Mutating a nanobody against the acetolactate synthase 2 small subunit

The target was the acetolactate synthase 2 small subunit from Gammaproteobacteria.

Target sequence: MMHTLAITVQQRPEVLERVLRVTRHRGFTVTNMQMRLLDDASMALDMQVQAERAIELLSNQLDKLIDVTHCEVLTQASAKQRAHA

Starting nanobody, numbered sequentially along the chain: QVQLQESGGGLVQAGGSLRLSCAASGYAVSDKHHAWYRQAPGKEREFVAAIFSKGSTNYADSVKGRFTISRDNAKNTVYLQMNSLKPEDTAVYYCAARDPSNTDGYSYWGQGTQVTVSS

Predicted complex (target, then binder):
Amino acid sequence: MMHTLAITVQQRPEVLERVLRVTRHRGFTVTNMQMRLLDDASMALDMQVQAERAIELLSNQLDKLIDVTHCEVLTQASAKQRAHA
Amino acid sequence: QVQLQESGGGLVQAGGSLRLSCAASGYAVSDKHHAWYRQAPGKEREFVAAIFSKGSTNYADSVKGRFTISRDNAKNTVYLQMNSLKPEDTAVYYCAARDPSNTDGYSYWGQGTQVTVSS
């Protein structure tokens, strides 16, 4: 099952590493990731993941990270639009 | 709909303080990211401060330590406390909001409030 997460994080050197570590430890494989730095000094991540587990196991854990200011599971249509931007 | 209305601007002496308010309607302030931007005549609009949906904050270097962004969920209002004001802070200040999943930036904007800092 493939899912796309929209994640807002604070701009910190370690934040991407922590996101990826949690993703791996929860048993999810990253299949695509795009990152943009915004002028409010946050980073917007679109992360596509694959696993045979409920996505909430990952999204709930990511939402607990101190530098993650938003974590949302996107619909298929929203994820497709963002991938082509 | 989503609407944002700024208030609290005015004329103030250098070294003074002002508190700007941004009253939001059509949504709960805790559901979106908010920011203050400012634009001086002849200059591009610049980021000032942000408060994210979970409550964390960011500041432009030029205002860090002098300005504080906050919000009151019960009043559905975002604030900018501006201390130690300088003539360089003179601008129209805009309140902005974005859906947290929107990676293109802020899509909802108020009309702005003028802040003038005299030397």
């Amino acid at each position: 099952m493939m899912h796309t997460l929209a994640i807002t994080v604070q701009q910190r050197p370690e934040v991407l590493e922590r996101v990826l570590r949690v993703t791996r430890h929860r048993g999810f494989t990253v299949t695509n990731m795009q990152m943009r730095l915004l002028d409010d000094a946050s980073m917007a991540l679109d992360m596509q993941v694959q696993a045979e587990r409920a996505i909430e196991l990952l999204s709930n854990q990511l939402d607990k990270l101190i530098d993650v200011t938003h974590c949302e599971v996107l619909t298929q249509a929203s994820a497709k639009q963002r991938a082509h931007a | 709909q989503v609407q944002l209305q700024e208030s609290g601007g005015g004329l103030v002496q250098a070294g003074g303080s002002l508190r700007l308010s941004c009253a939001a309607s059509g949504y709960a302030v805790s559901d979106k990211h908010h920011a203050w931007y400012r634009q001086a005549p002849g200059k591009e609009r610049e980021f000032v401060a942000a408060i994210f949906s979970k409550g964390s904050t960011n500041y432009a270097d030029s205002v860090k330590g002098r300005f504080t962004i906050s919000r009151d969920n019960a009043k559905n209002t975002v604030y900018l406390q501006m201390n130690s004001l300088k003539p360089e802070d003179t601008a129209v200040y805009y309140c902005a909001a974005r859906d947290p999943s929107n990676t293109d930036g802020y899509s909802y904007w108020g009309q702005g409030t003028q802040v003038t800092v005299s030397s």

All structures and binding effects here were model predictions, and experiments might show otherwise.

Variant 1. Our calculations indicated that mutating the binder's His33 to Tyr and Thr103 to Gln disfavored complex formation. Tyr33 added hydrogen bonds to target Thr69, while Gln103 kept threonine's contacts and bonded to target Ile7 and Arg82. New hydrogen bonds may not repay the cost of displacing water. The starting nanobody remained the template, the best design so far.

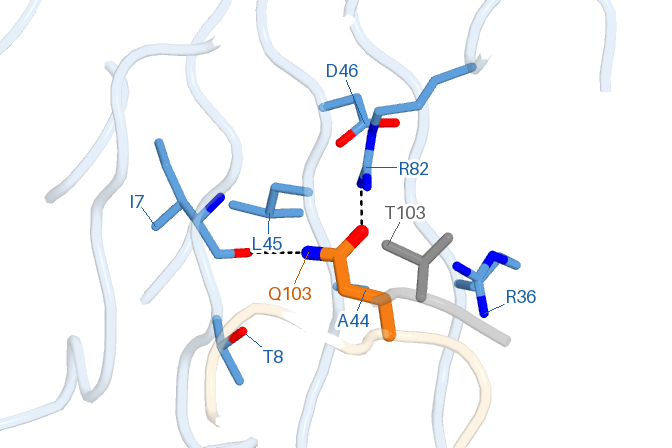
Thr103 to Gln near target Ile7, Arg36 and Arg82, with the old side chain gray, the new one orange and target residues blue. Dashes in these pictures mark polar contacts in a single prediction; the discussion ignores those that don't recur across predictions.

Variant 2. Consider Phe52 to Tyr with Ser53 to Val, both in CDR2. Relative to the template, predicted affinity was lowered. The ring stayed against target Gln10 and Thr69 but traded packing on Asp40 for a hydrogen bond to its backbone, perhaps a poor exchange. Val53, like serine, only grazed target Thr69.

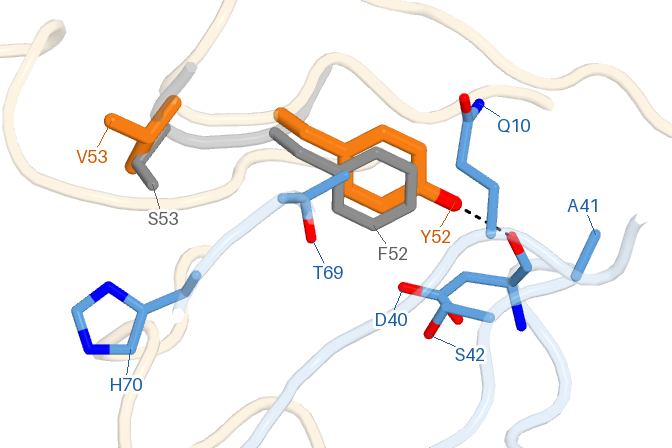
Phe52 to Tyr and Ser53 to Val near target Gln10, Asp40 and Thr69.

Variant 3. Thr103 to Val with Tyr106 to Asn, both in CDR3, seemed to help modelled binding. Valine, which replaces threonine's hydroxyl with a methyl, kept the contacts with target Arg36 and Ala44 and added Leu38. That nonpolar fit plausibly outweighed losing tyrosine's hold on target Asp40. Both mutations entered the template.

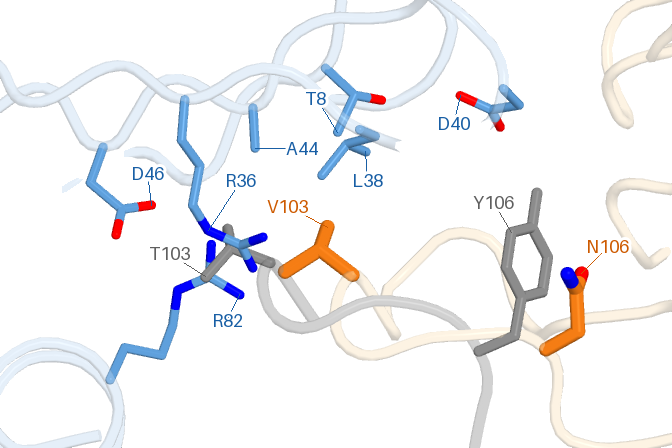
Thr103 to Val and Tyr106 to Asn near target Leu38, Asp40 and Ala44.

Variant 4. Were the binder to take on Phe52 to Asn and Lys54 to Met, the predicted result would be a large loss of binding. No reliable arrangement of the complex emerged. Presumably the binder missed the ring lying against target Gln10, Asp40 and Thr69, the lysine amine bonding to the target backbone at Asp63 and Val68, or both.

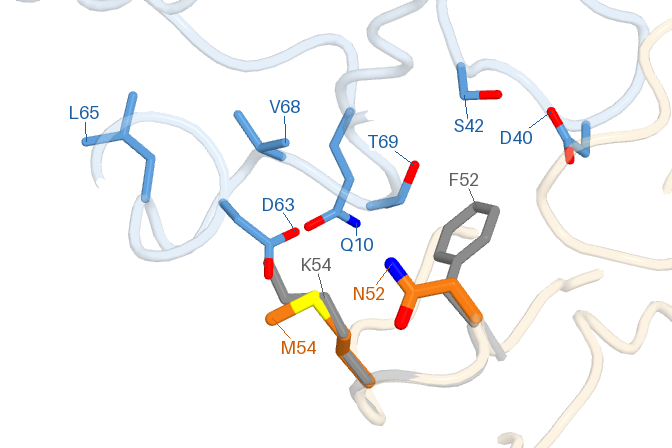
Phe52 to Asn and Lys54 to Met, laid onto the template's pose, near target Asp40, Asp63 and Thr69.

Variant 5. Ser101 to Leu with Val103 to Leu, versus the template, gave weaker computed binding. Leu101 turned slight contact into packing against target His70, Glu72 and Leu74, while Leu103 left target Leu38 for Arg36 and Arg82. Covering charged residues with hydrocarbon may have been costly.

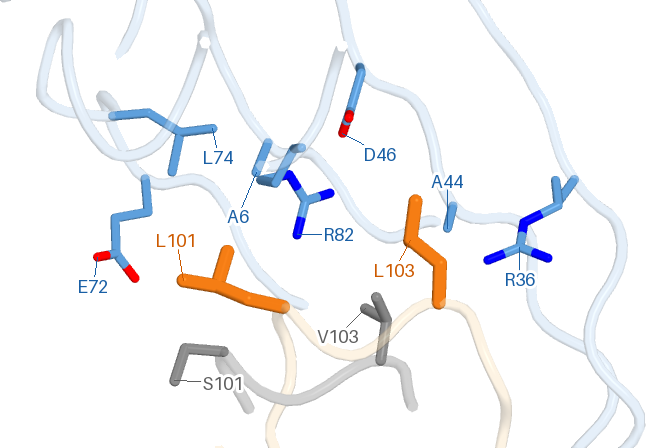
Ser101 to Leu and Val103 to Leu near target Arg36, Glu72 and Arg82.

Variant 6. Put simply, His33 to Leu in CDR1 with Phe52 to Val was predicted to make the binder stick less tightly. Leu33 reached target Asp40 as the smaller Val52 lost it, and binder Thr57 and Asn58 gave up hydrogen bonds to target Gln10 and Asp40, respectively. The ring may have helped seat CDR2.

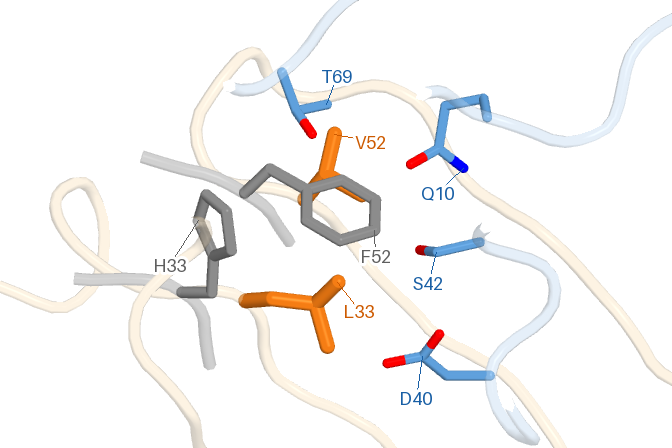
His33 to Leu and Phe52 to Val near target Gln10, Asp40 and Thr69.

Variant 7. Our calculations indicated that Lys54 to Arg with Ser56 to His disfavored complex formation. Arginine reproduced lysine's bonds to the target backbone. Where serine had made little contact, histidine rested against target Gln10 and Thr69 and bonded to the Ile66 backbone. These contacts did not explain the decline.

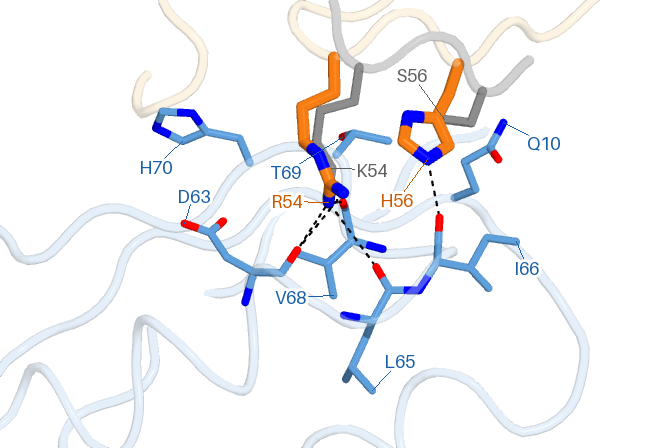
Lys54 to Arg and Ser56 to His near target Asp63, Ile66 and Thr69.

Variant 8. Consider Ala28 to Thr with Lys32 to Phe, both in CDR1. Predicted affinity fell far below the template's. Neither position held the target before or after, yet binder Asn58 lost its bonds to the target backbone and binder Val103 left target Leu38. An indirect effect through loop shape was one possible cause.

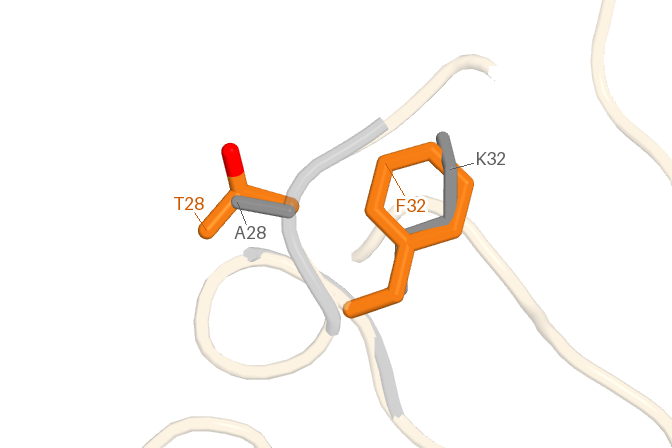
Ala28 to Thr and Lys32 to Phe, with the old binder laid onto the new pose and no target residue close enough to draw.

Variant 9. Ser56 to Leu with Arg98 to Pro seemed to hurt modelled binding severely, and the complex could not be placed with confidence. Ser56 had only skimmed the target, whereas Arg98 in CDR3 had formed a salt bridge with target Asp40. Proline removed that charge and may also have distorted the loop.

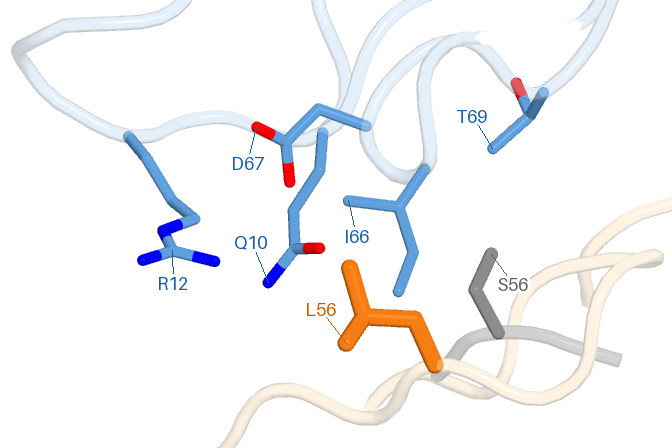
Ser56 to Leu near target Gln10, Ile66 and Thr69.

Variant 10. Were the binder to take on Ser53 to Thr and Asn106 to Tyr, the expected result would be improved binding. Unlike serine, Thr53 hydrogen-bonded to target His70 and the Thr69 backbone, its branched side chain perhaps steadying the hydroxyl. The restored Tyr106 regained target Asp40, and binder His33 engaged target Thr8 and His70. Although some contacts lapsed, including binder Arg98's salt bridge, both mutations were carried forward.

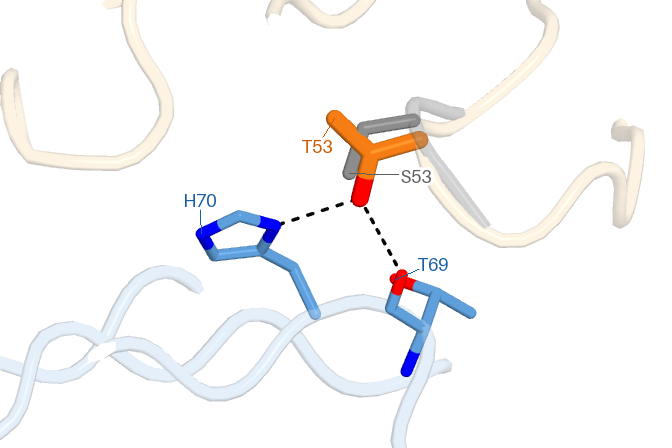
Ser53 to Thr near target Thr69 and His70, with the old binder laid onto the new pose.

Variant 11. Asp104 to Gly with Tyr106 to Ala, versus the template, was computed to bind more weakly. Glycine gave up the salt bridge to target Arg36, and alanine lost the hydrogen bond and packing with target Asp40. Binder Arg98 recovered its salt bridge, apparently without making up the difference.

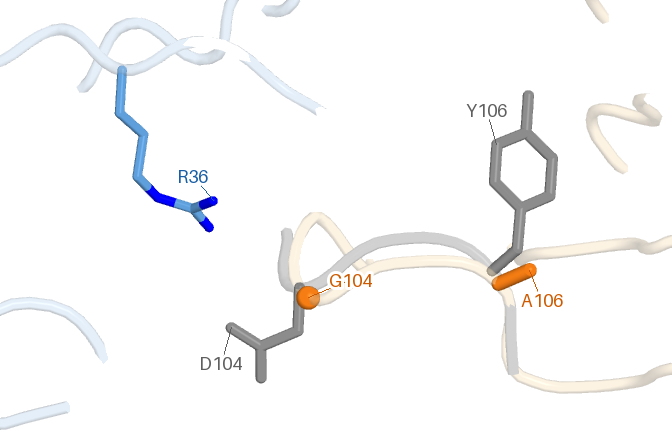
Asp104 to Gly and Tyr106 to Ala near target Arg36, with the old binder laid onto the new pose.

Variant 12. Put simply, Ser101 to Arg with Asn102 to Ser made the modelled binder stick more tightly. Arg101 kept serine's contacts with target Leu74 and Arg82, adding a salt bridge to Glu72 and a hydrogen bond to Ser78. A long chain with a positive tip seemed suited to this partly greasy, partly acidic patch. Ser102 made only glancing contact, though its contribution was not isolated. Both mutations joined the template.

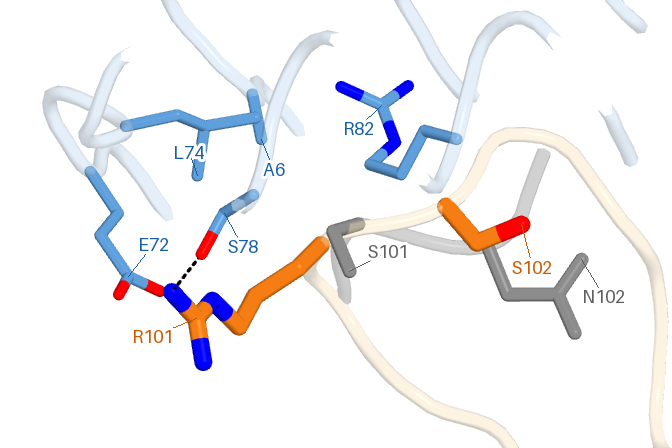
Ser101 to Arg and Asn102 to Ser near target Glu72, Leu74 and Ser78.

Variant 13. Our calculations indicated that Gly105 to Asp with Tyr106 to Ser strongly disfavored complex formation. Asp105, like glycine, merely brushed target Arg36 and Leu38, forming no salt bridge, while Ser106 lost target Asp40. Replacing glycine may also have strained CDR3.

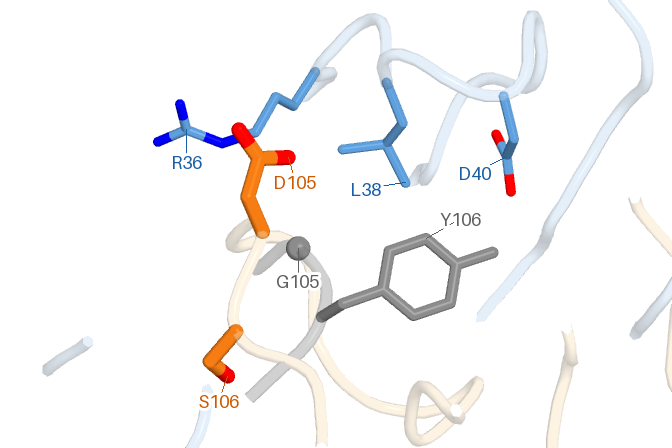
Gly105 to Asp and Tyr106 to Ser near target Arg36, Leu38 and Asp40.

Variant 14. Consider Ala50 to Arg in CDR2 with Val103 to Lys. Predicted affinity was greatly lowered. Arg50 made new hydrogen bonds to target Gln10, Asp40 and Ala41, but Lys103 abandoned valine's packing against target Ala44, Leu45 and Asp46 for contacts with Arg36 and Arg82. Charge repulsion there, or crowding by Arg50, could have been responsible.

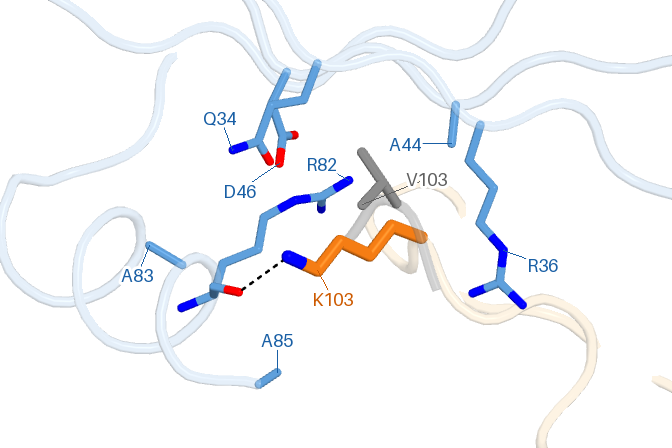
Val103 to Lys near target Arg36, Ala44, Asp46 and Arg82.

Variant 15. Ser102 to Met with Tyr106 to Val seemed to hurt computed binding badly. Methionine stayed as peripheral as serine, and valine, lacking tyrosine's reach and hydroxyl, lost target Asp40. Binder Thr53 and Lys54 also shed contacts, suggesting that the disturbance spread to CDR2.

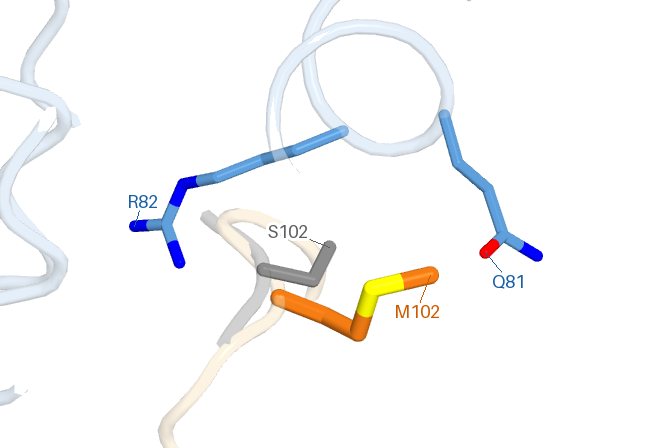
Ser102 to Met near target Gln81 and Arg82.

Variant 16. Were the binder to take on Thr57 to Arg and Arg101 to Lys, the predicted result would be a loss of binding. Position 57 scarcely met target Gln10 either way. Lys101 kept the salt bridge to target Glu72 but lost the Ser78 bond and Arg82 packing, suggesting that arginine offered more than charge.

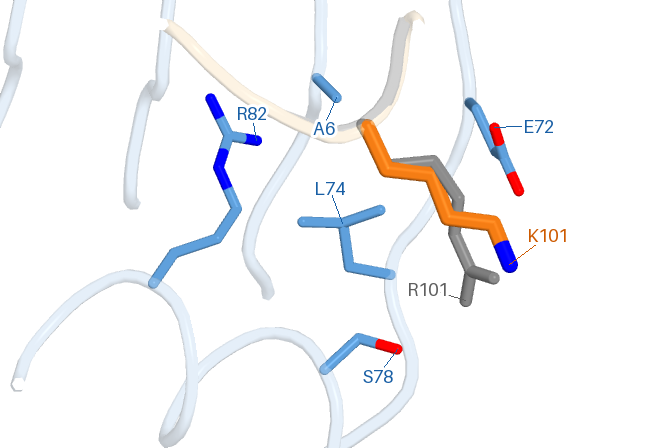
Arg101 to Lys near target Glu72, Ser78 and Arg82.

Variant 17. Phe52 to Tyr with Ser102 to Asn, versus the template, gave weaker predicted binding. Tyrosine again bonded to the backbone of target Asp40, while binder Asn58 lost its own bond there, possibly through competition. Asn102 made no lasting contact.

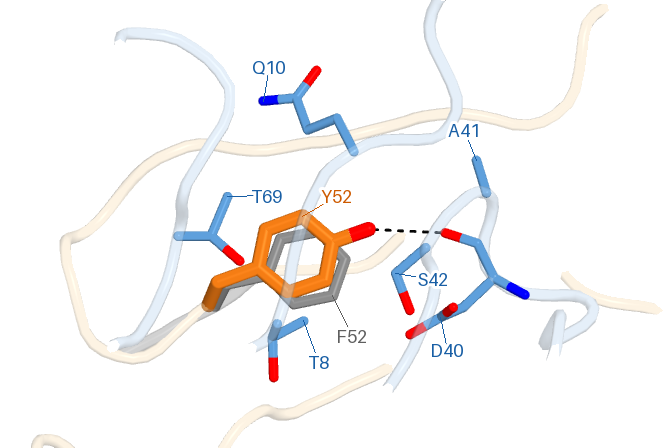
Phe52 to Tyr near target Asp40, Ser42 and Thr69.

The best design was variant 12, predicted to bind far better than the starting nanobody. It carried Ser53 to Thr, Ser101 to Arg, Asn102 to Ser and Thr103 to Val.

Final sequence: QVQLQESGGGLVQAGGSLRLSCAASGYAVSDKHHAWYRQAPGKEREFVAAIFTKGSTNYADSVKGRFTISRDNAKNTVYLQMNSLKPEDTAVYYCAARDPRSVDGYSYWGQGTQVTVSS

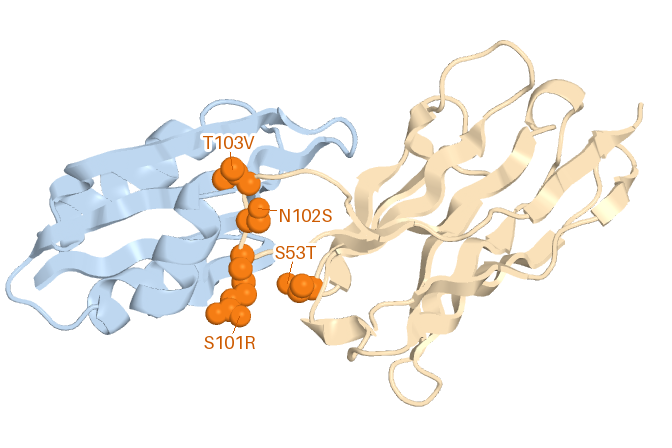
The final complex, with the target pale blue, the binder pale orange and side chains that differ from the start as orange spheres.

The predictions favored a binder that surrounded the target's acidic Asp39 and Asp40 loop with aromatic rings at 37, 47, 52 and 106, arginine at 98 and hydrogen bonds from Asn58. Around target Thr69 and His70, they favored histidine at 33, a small hydroxyl-bearing threonine at 53 and a backbone-binding lysine at 54. In CDR3, they favored Arg101 facing target Glu72, compact nonpolar Val103 against target Ala44, and acidic Asp104 opposite target Arg36.

The predictions argued against replacing Phe52, even with tyrosine, placing longer side chains at 103, or assuming that residues outside the interface were free to change. Removing Tyr106 accompanied a predicted gain only when Val103 arrived with it. Because mutations came in pairs, these preferences were inferences, and added contacts alone were a poor guide to predicted binding.